A phenylalanine, the only aromatic residue in the site, sat on one of several strands that formed this surface together with loops rich in serine and threonine. The target was a DUF1508 domain-containing protein from Pseudomonadota, and the binder was an antibody Fv.

Target sequence: MPATFELKTNDDNQYLFNFLNSKGELILMSSEYDNREDAVQAIKEVRTGSLMSNQIAAGKVPEGDMFFVIKDTTGSIIVKSVLYNSAMVFDNALHTVKDNACVAEIVDLTA

Starting design: VH: QVQLQQPGTDLVKPGASVKLSCKASGYTITKYATHWVKQRPGQGLEWIGNIEPKFDIYNQNEKFKNKATLTVDKSSSTAYMHLSSLTSEDSAVYYCAIDDGIPLYWGQGTTLTVSS VL: DIVMTQSQKFMSTSVGDRVSVTCKASQNVENNVAWYQQKPGQSPKALIYSVSSRASGVPDRFTGSGSGTDFTLTISDVQSEDLTEYFCEQNYNFRYTFGGGTKLEIK

This is the structural model for those sequences.
């Protein structure tokens, strides 16, 4: 199963998407969008941003868990990863995104 | 057009607290991280921290963890930095800035004077 | 924290010269380096981001270079308005740090 973007809606009819690895595990989550077209455009920006080291940043929460984000060319964060408490798992997740996000297909779960 | 508006000066007494403001216009305040930077007279730039409210990302220079608290009020499009227990070492220019296209875009700064 | 070191606090130059301001990071920051110009009484102004990309409206005489831990801002054909202060900055991992600054002054 290849890595995918899942496009879906929340209970407030806002659009959002997730990036899943080949095992179906959640790596990246978007914010909410008012329309589908903005969410799809944001997916395209994640694809290109995943290839650009200056558009990827890593951070830690106060508890010490690690995360990373992908930004668009204006510096706005498009997606944030789930939290990782292992540097190895964090590095593997980041590697998976860098290798696969640019070619991942959209699974559209919106009605 | 993106604009960051800071009051030009503020005068406070030692031991007090102050809340510095940074009013954003020309963009949605949640679009970019807002940064705060301290500059004492004749000295370099010292990053205090940032807040990115879209994803609840908060980072702070450890040096300021007991001095500065950063918030964003989305309804007023204003970022705030609360400084507590003021001393003369807190007298400085305080800049807000945003991560606009990766380089920082800076406000004009607030000159804070802590004096009895 | 990542330390950015500008070992030269002051540099003397002349109008028309070429000058290079250096900055050394305490660890690899990849391409997450920016340069700022600050004139007396003003807020900093972006010159260079991502090591070598020129910010909007910045003259061609400003160029950035470097990789890994060693970074350089080069000003060719120095103008009188360039005789001011320059800061490097790293923005790797959401934590920003600035170099101590380098002031260009007339020779």
């Amino acid at each position: 199963m290849p890595a995918t973007f899942e496009l879906k809606t929340n209970d407030d009819n806002q659009y959002l998407f997730n990036f899943l690895n080949s095992k179906g595990e959640l790596i990246l989550m978007s914010s909410e969008y008012d329309n589908r077209e903005d969410a799809v455009q944001a997916i395209k920006e994640v694809r290109t941003g995943s290839l650009m080291s200056n558009q990827i940043a890593a951070g830690k929460v106060p508890e010490g868990d690690m995360f990373f984000v992908i930004k668009d060319t204006t510096g706005s964060i498009i997606v944030k990863s789930v939290l990782y408490n292992s540097a190895m798992v964090f590095d593997n997740a980041l590697h998976t995104v860098k290798d696969n996000a640019c070619v991942a297909e959209i699974v559209d779960l919106t009605a | 057009q993106v604009q960051l508006q800071q009051p030009g000066t503020d005068l406070v007494k030692p031991g007090a607290s102050v809340k510095l403001s940074c009013k954003a216009s020309g963009y949605t305040i949640t679009k970019y991280a807002t940064h705060w930077v301290k500059q004492r007279p004749g000295q370099g730039l010292e990053w205090i921290g940032n807040i990115e409210p879209k994803f609840d990302i908060y980072n702070q220079n450890e040096k300021f963890k007991n001095k500065a608290t950063l918030t964003v009020d989305k309804s007023s499009s204003t970022a705030y930095m609360h400084l507590s227990s003021l001393t003369s070492e807190d007298s400085a220019v305080y800049y807000c800035a945003i991560d606009d296209g990766i380089p920082l875009y800076w406000g004009q700064g607030t000159t804070l004077t802590v004096s009895s | 924290d990542i330390v950015m070191t500008q070992s030269q606090k002051f540099m003397s130059t002349s109008v028309g010269d070429r000058v290079s301001v250096t900055c050394k990071a305490s660890q690899n920051v990849e391409n997450n380096v920016a340069w700022y110009q600050q004139k007396p009484g003003q807020s900093p102004k972006a010159l260079i981001y991502s090591v070598s990309s020129r910010a909007s409206g910045v003259p061609d005489r400003f160029t950035g270079s470097g990789s890994g831990t060693d970074f350089t801002l080069t000003i060719s054909d120095v103008q009188s308005e360039d005789l001011t202060e320059y800061f490097c900055e790293q923005n790797y991992n959401f934590r920003y740090t600035f170099g101590g600054g380098t002031k260009l002054e007339i020779k």

Residues are numbered sequentially along each chain, without an antibody numbering scheme. At the start, light Phe94 and heavy Ile57 both lay against that phenylalanine, target Phe67. Every structure and outcome here came from a model's prediction, and none was measured in a laboratory.

## Variant 1: heavy F55L and I102L

Heavy F55L with heavy I102L ranked far worse than the starting design. In CDR-H2, Phe55 had rested on target Ser30, Ser31 and the stretch from Ile77 to Lys80, with a backbone hydrogen bond to Lys80. Ile102 in CDR-H3 had only grazed target Thr74. The variant could not be placed reliably. Losing the broad ring was the likelier cause, although the pair left that unproven.

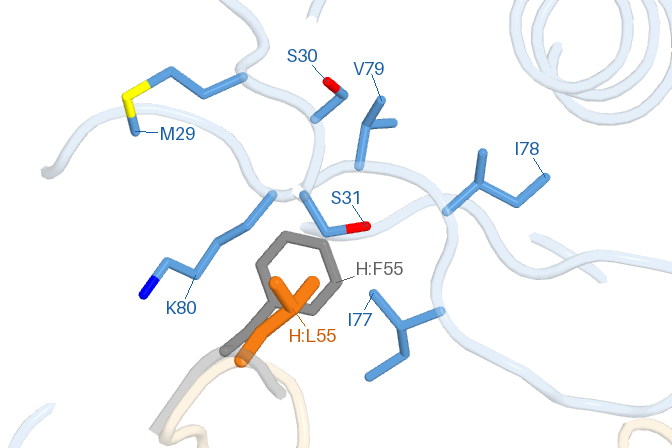
Heavy F55L near target Ser30, Ser31 and Ile77 to Lys80, with the old side chain gray, the new one orange and target residues blue. Each close-up shows one of several predicted models, with close polar atoms joined by dashes; the text goes by what most predictions agree on, which may be fewer bonds.

## Variant 2: light Y92K

Light Y92K, in CDR-L3, was predicted to be very harmful. Tyr92 had made no stable contact with the target, yet lysine left the binding mode uncertain. The contacts offered no explanation, though the ring may have supported its own loop.

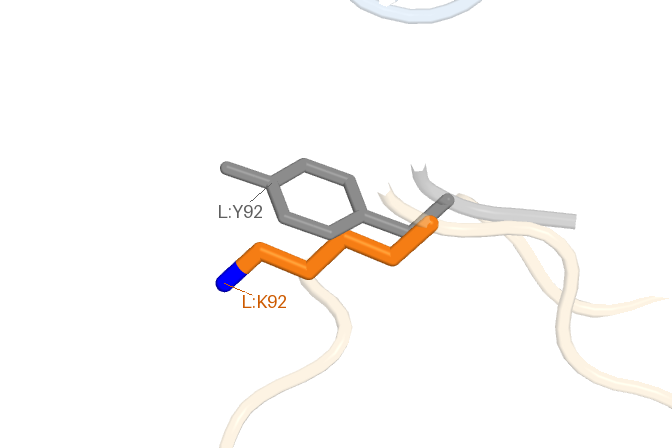
Light Y92K laid onto the earlier pose, with no target residue close enough to draw.

## Variant 3: heavy Y32F and I57M

Together, heavy Y32F and I57M were computed to be strongly unfavorable. Tyr32 in CDR-H1 had brushed target Thr74, while Ile57 in CDR-H2 had packed against target Phe67 and Lys80. No dependable complex emerged. Either the missing hydroxyl or the exchange of a branched side chain for flexible methionine could have been responsible.

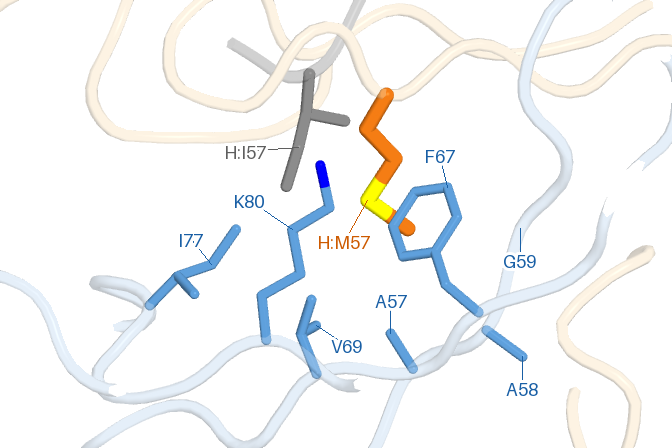
Heavy I57M near target Phe67, Val69 and Lys80.

## Variant 4: heavy K54V and light F94L

Heavy K54V with light F94L ranked better and became the working design. Heavy Lys54 had packed on target Ser31 and hydrogen-bonded to Ser76 and the Ile77 backbone, whereas valine only skimmed Ser31. Light Phe94 had covered target Ala57, Phe67, Val69 and Ile77. Leucine gave up Ile77 but reached Ala58 and Gly59, forming a backbone-to-backbone hydrogen bond with Ala58.

Elsewhere, heavy Ile102 settled against target Asn54, heavy Ile57 left target Lys80, and light Asn93 lost its hydrogen bond to target Ala58. The smaller leucine may have let CDR-L3 approach the strand more closely, but its share of the gain was not isolated.

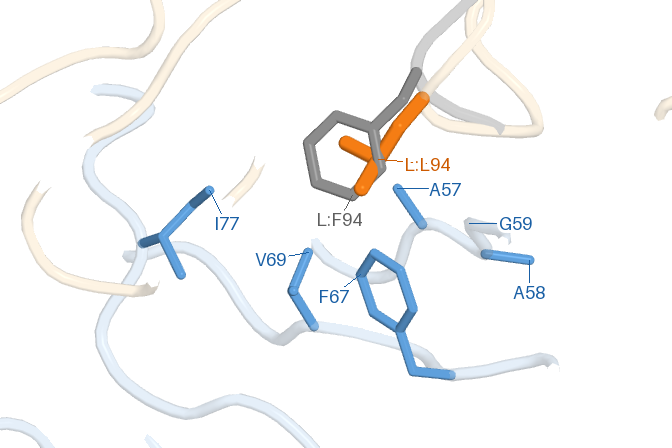
Light F94L beside target Ala57 to Gly59, Phe67, Val69 and Ile77.

## Variant 5: heavy D56E and I57R

Heavy D56E with I57R was predicted to be severely harmful. Asp56 had lain at the edge of target Lys80 and Ile57 against target Phe67, and the variant had no trustworthy placement. Arginine would plausibly suit a hydrophobic spot beside a lysine poorly, although the longer glutamate might also have contributed.

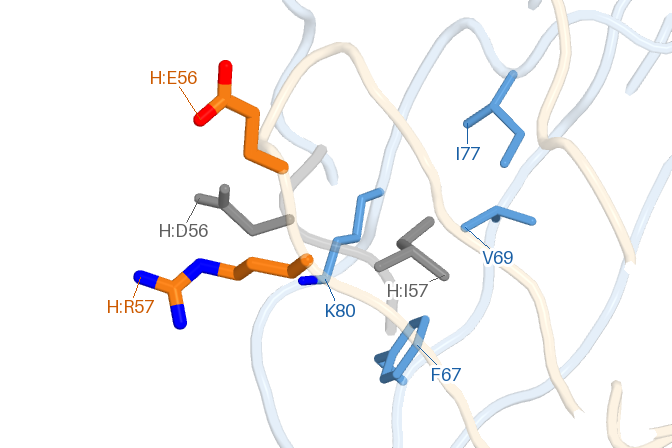
Heavy I57R and D56E laid onto the earlier pose, near target Phe67 and Lys80.

## Variant 6: heavy E52S and G101S

The heavy E52S and G101S pair ranked worse than the working design. Glu52 in CDR-H2 had packed on target Ile77, which the shorter serine no longer held. In CDR-H3, the backbone hydrogen bond between Gly101 and target Thr74 gave way to a glancing contact. Either loss could have accounted for the decline.

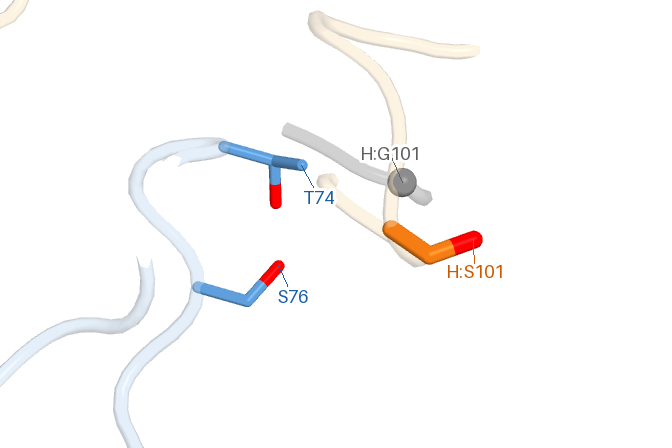
Heavy G101S near target Thr74 and Ser76, with the old binder laid onto the new pose.

## Variant 7: light L94G and Y96G

Light L94G with Y96G was computed to be highly unfavorable. Leu94 had filled the patch around target Ala57, Phe67 and Val69, and Tyr96 had lightly touched target Lys71. With glycines, the predicted complex became unreliable, probably because they removed packing surface and loosened CDR-L3.

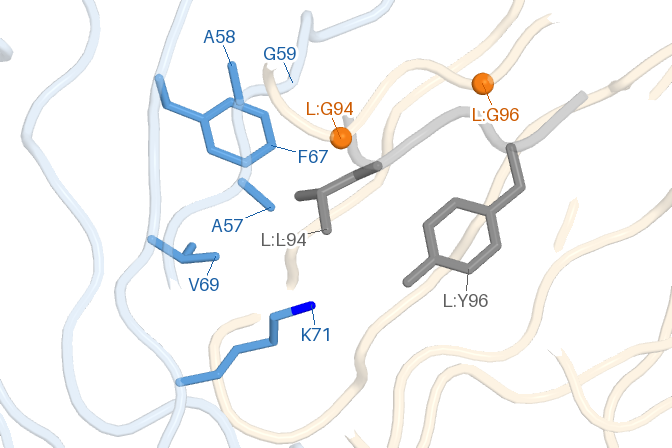
Light L94G and Y96G near target Ala57, Phe67, Val69 and Lys71.

## Variant 8: light N93V

Light N93V was predicted to be helpful and was carried forward. Both asparagine and valine packed on target Ala58, and heavy Ile57 lost its contact with target Phe67, so no new contact explained the gain. Since the asparagine no longer made a hydrogen bond there, a nonpolar, strand-favoring residue may have been the better neighbor for alanine.

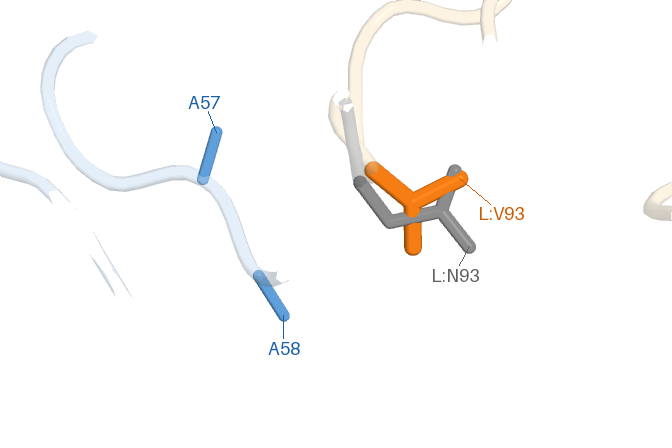
Light N93V beside target Ala57 and Ala58.

## Variant 9: heavy I102V

Heavy I102V was predicted to be harmless but brought no gain, and it was not kept. Isoleucine had by now only skirted target Asn54, Gln55 and the loop from Asp72 to Gly75. Valine lost even these contacts, while heavy Ile57 returned to target Phe67. Position 102 apparently contributed little through packing.

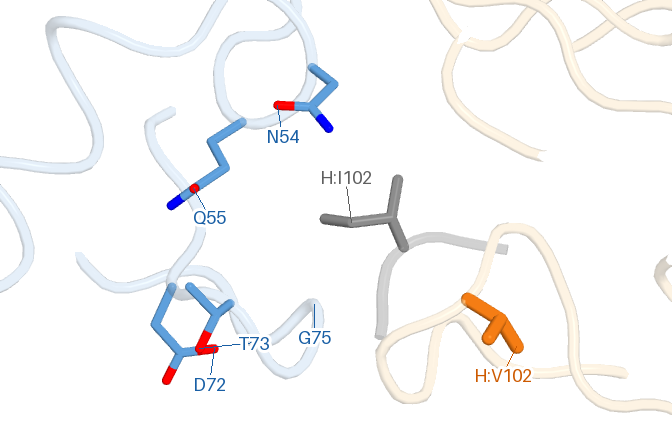
Heavy I102V near target Asn54, Gln55, Asp72, Thr73 and Gly75.

## Variant 10: heavy I102L and light R95P

Combining heavy I102L with light R95P ranked far worse. Heavy Ile102 had made only faint contacts and light Arg95 no lasting ones, yet no convincing complex was found. Lost contacts did not explain this. Proline may have distorted CDR-L3 next to Leu94, whose backbone bonded to the target.

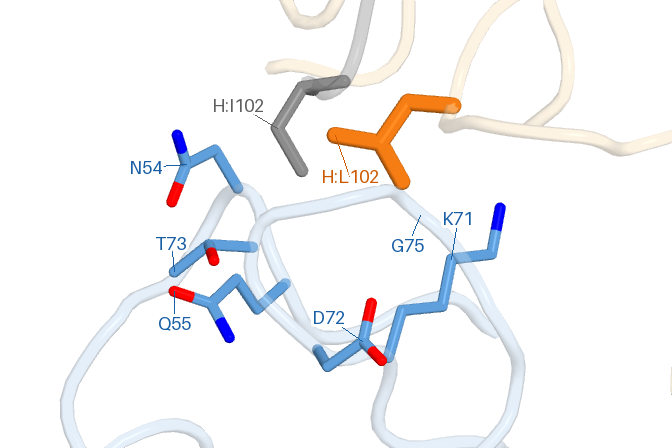
Heavy I102L near target Asn54, Gln55 and Lys71 to Thr73.

## Variant 11: heavy F55I

On its own, heavy F55I was computed to be strongly unfavorable. Phe55 had bridged target Ser30 and Ser31 and the Ile77 to Lys80 segment, whereas isoleucine yielded no reliable arrangement. Hydrophobicity alone seemed insufficient, and a large, flat ring was probably needed to span this surface. That reading also fitted the earlier variant containing F55L.

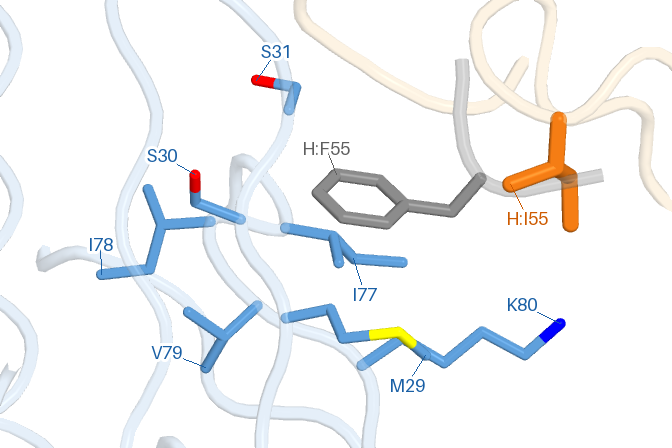
Heavy F55I laid onto the earlier pose, near target Ser30, Ser31 and Ile77 to Lys80.

## Variant 12: heavy D100L and G101N

Heavy D100L with G101N was computed to be favorable, and both entered the working design. Leu100 grazed target Thr74 as aspartate had, and Asn101 preserved the backbone hydrogen bond to it. Heavy Tyr32 gained a hydrogen bond to target Thr74 and heavy Ile57 regained target Phe67, while heavy Lys31 stopped packing on target Ser76. The benefit may have been an indirect adjustment of the loops and could not be assigned to either replacement.

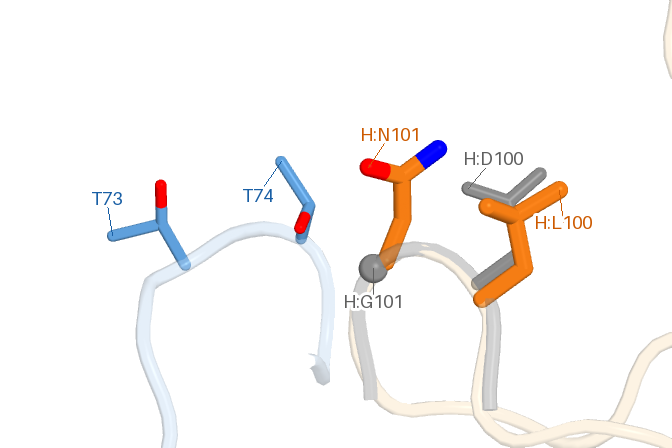
Heavy G101N and D100L beside target Thr73 and Thr74.

## Variant 13: heavy V54K and I102L

Heavy V54K and I102L together ranked better and were retained. The restored Lys54 again packed on target Ser31 and hydrogen-bonded to Ser76 and the Ile77 backbone, which valine could not do. Leu102 remained as peripheral as isoleucine. Heavy Lys31 recovered its packing on target Ser76, and heavy Tyr32 lost its hydrogen bond to target Thr74.

The lysine's bonds were a plausible, though not isolated, source of the gain. Leu102 was tolerated here, which cast suspicion on its partners in variants 1 and 10.

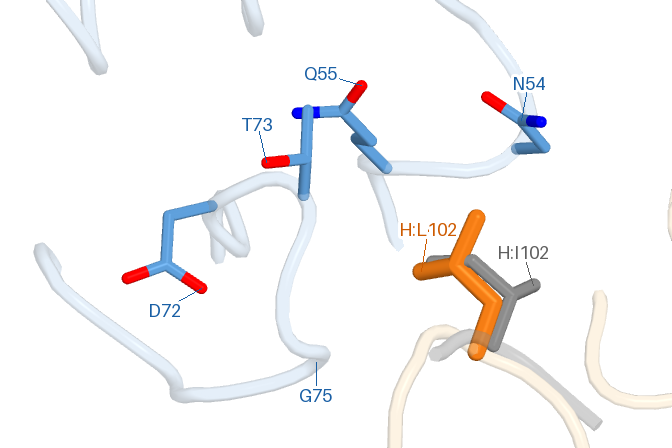
Heavy I102L near target Asn54, Gln55, Asp72, Thr73 and Gly75.

## Variant 14: light N32G and Y92E

Light N32G with Y92E was predicted to be harmful. Asn32 in CDR-L1 had brushed target Ser53 and Asn54, and glycine lost that contact. Tyr92 had skimmed target Ile56 to Ala58, while glutamate made a backbone hydrogen bond with Ala58. That bond apparently did not offset the loss of the ring, the asparagine or both.

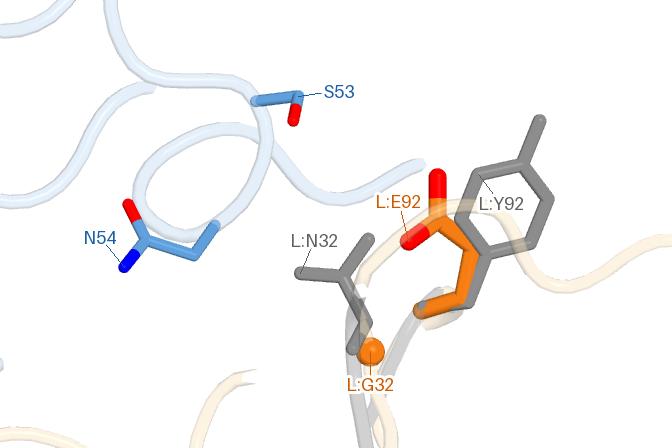
Light Y92E and N32G, with target Ser53 and Asn54.

## Variant 15: heavy I57D

Heavy I57D ranked far worse. Aspartate traded packing on target Phe67 for a salt bridge with target Lys80, which heavy Glu52 also engaged as the pose shifted. Heavy Tyr32 exchanged packing on target Thr74 for hydrogen bonds, heavy Lys31 stopped packing on target Ser76, and heavy Phe55 lost its backbone bond to Lys80. Charge pairing seemed a poor substitute for the original fit. The variants containing methionine or arginine here were also consistent with a preference for isoleucine.

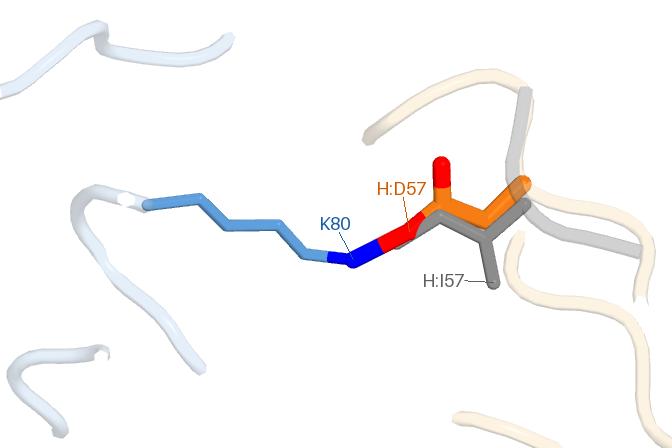
Heavy I57D near target Lys80, with the old binder laid onto the new pose.

## Variant 16: heavy D99G and light L94D

Heavy D99G with light L94D was computed to be very unfavorable. Heavy position 99 grazed target Thr74 and Gly75 with either residue. Light Asp94, however, lost leucine's packing and backbone bond, retaining only marginal contact with target Ala58 and Gly59. Heavy Lys54 also lost its hydrogen bonds. A charge on the hydrophobic patch was the likelier culprit, though glycine may have added to the cost.

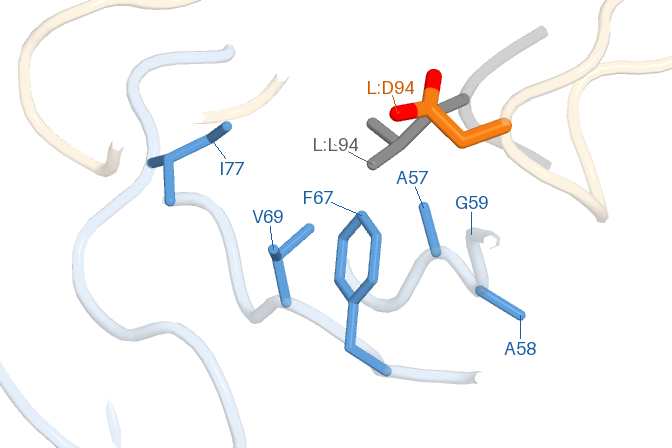
Light L94D near target Ala57 to Gly59, Phe67 and Val69.

## What the target favored

Variant 13 was the best design overall, ranking far better than the start with a confidently predicted interface. It carried heavy D100L, G101N and I102L and light N93V and F94L, with heavy Lys54 restored.

Final design: VH: QVQLQQPGTDLVKPGASVKLSCKASGYTITKYATHWVKQRPGQGLEWIGNIEPKFDIYNQNEKFKNKATLTVDKSSSTAYMHLSSLTSEDSAVYYCAIDLNLPLYWGQGTTLTVSS VL: DIVMTQSQKFMSTSVGDRVSVTCKASQNVENNVAWYQQKPGQSPKALIYSVSSRASGVPDRFTGSGSGTDFTLTISDVQSEDLTEYFCEQNYVLRYTFGGGTKLEIK

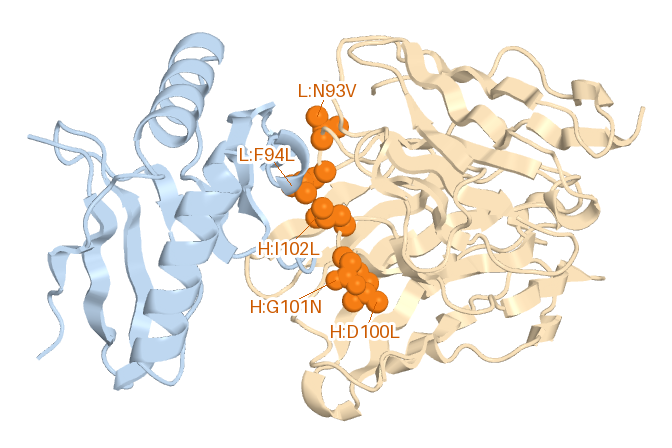
The final complex, with the target pale blue, the binder pale orange and side chains that differ from the start as orange spheres.

The predictions favored two nonpolar anchors: an aromatic ring at heavy 55, across target Ser30, Ser31 and Ile77 to Lys80, and leucine at light 94, on target Ala57, Phe67 and Val69. Branched hydrophobic residues suited the neighboring positions, with heavy Ile57 on target Phe67 and light Val93 on target Ala58.

Around these anchors, the best design hydrogen-bonded to target Ser76 and Ile77 through heavy Lys54, and to target Thr74 through the backbone of heavy Asn101. Light Asn31, Ser50 and Tyr96 bonded to target Ser53, Asn54 and Lys71, respectively. Heavy 102 accepted several aliphatic residues.

The predictions disfavored smaller aliphatic residues at heavy 55, lysine in place of light Tyr92, and charge at heavy 57, even when it made a salt bridge. On the less certain evidence of paired replacements, they also argued against aspartate at light 94 and against glycine or proline at light 94 to 96.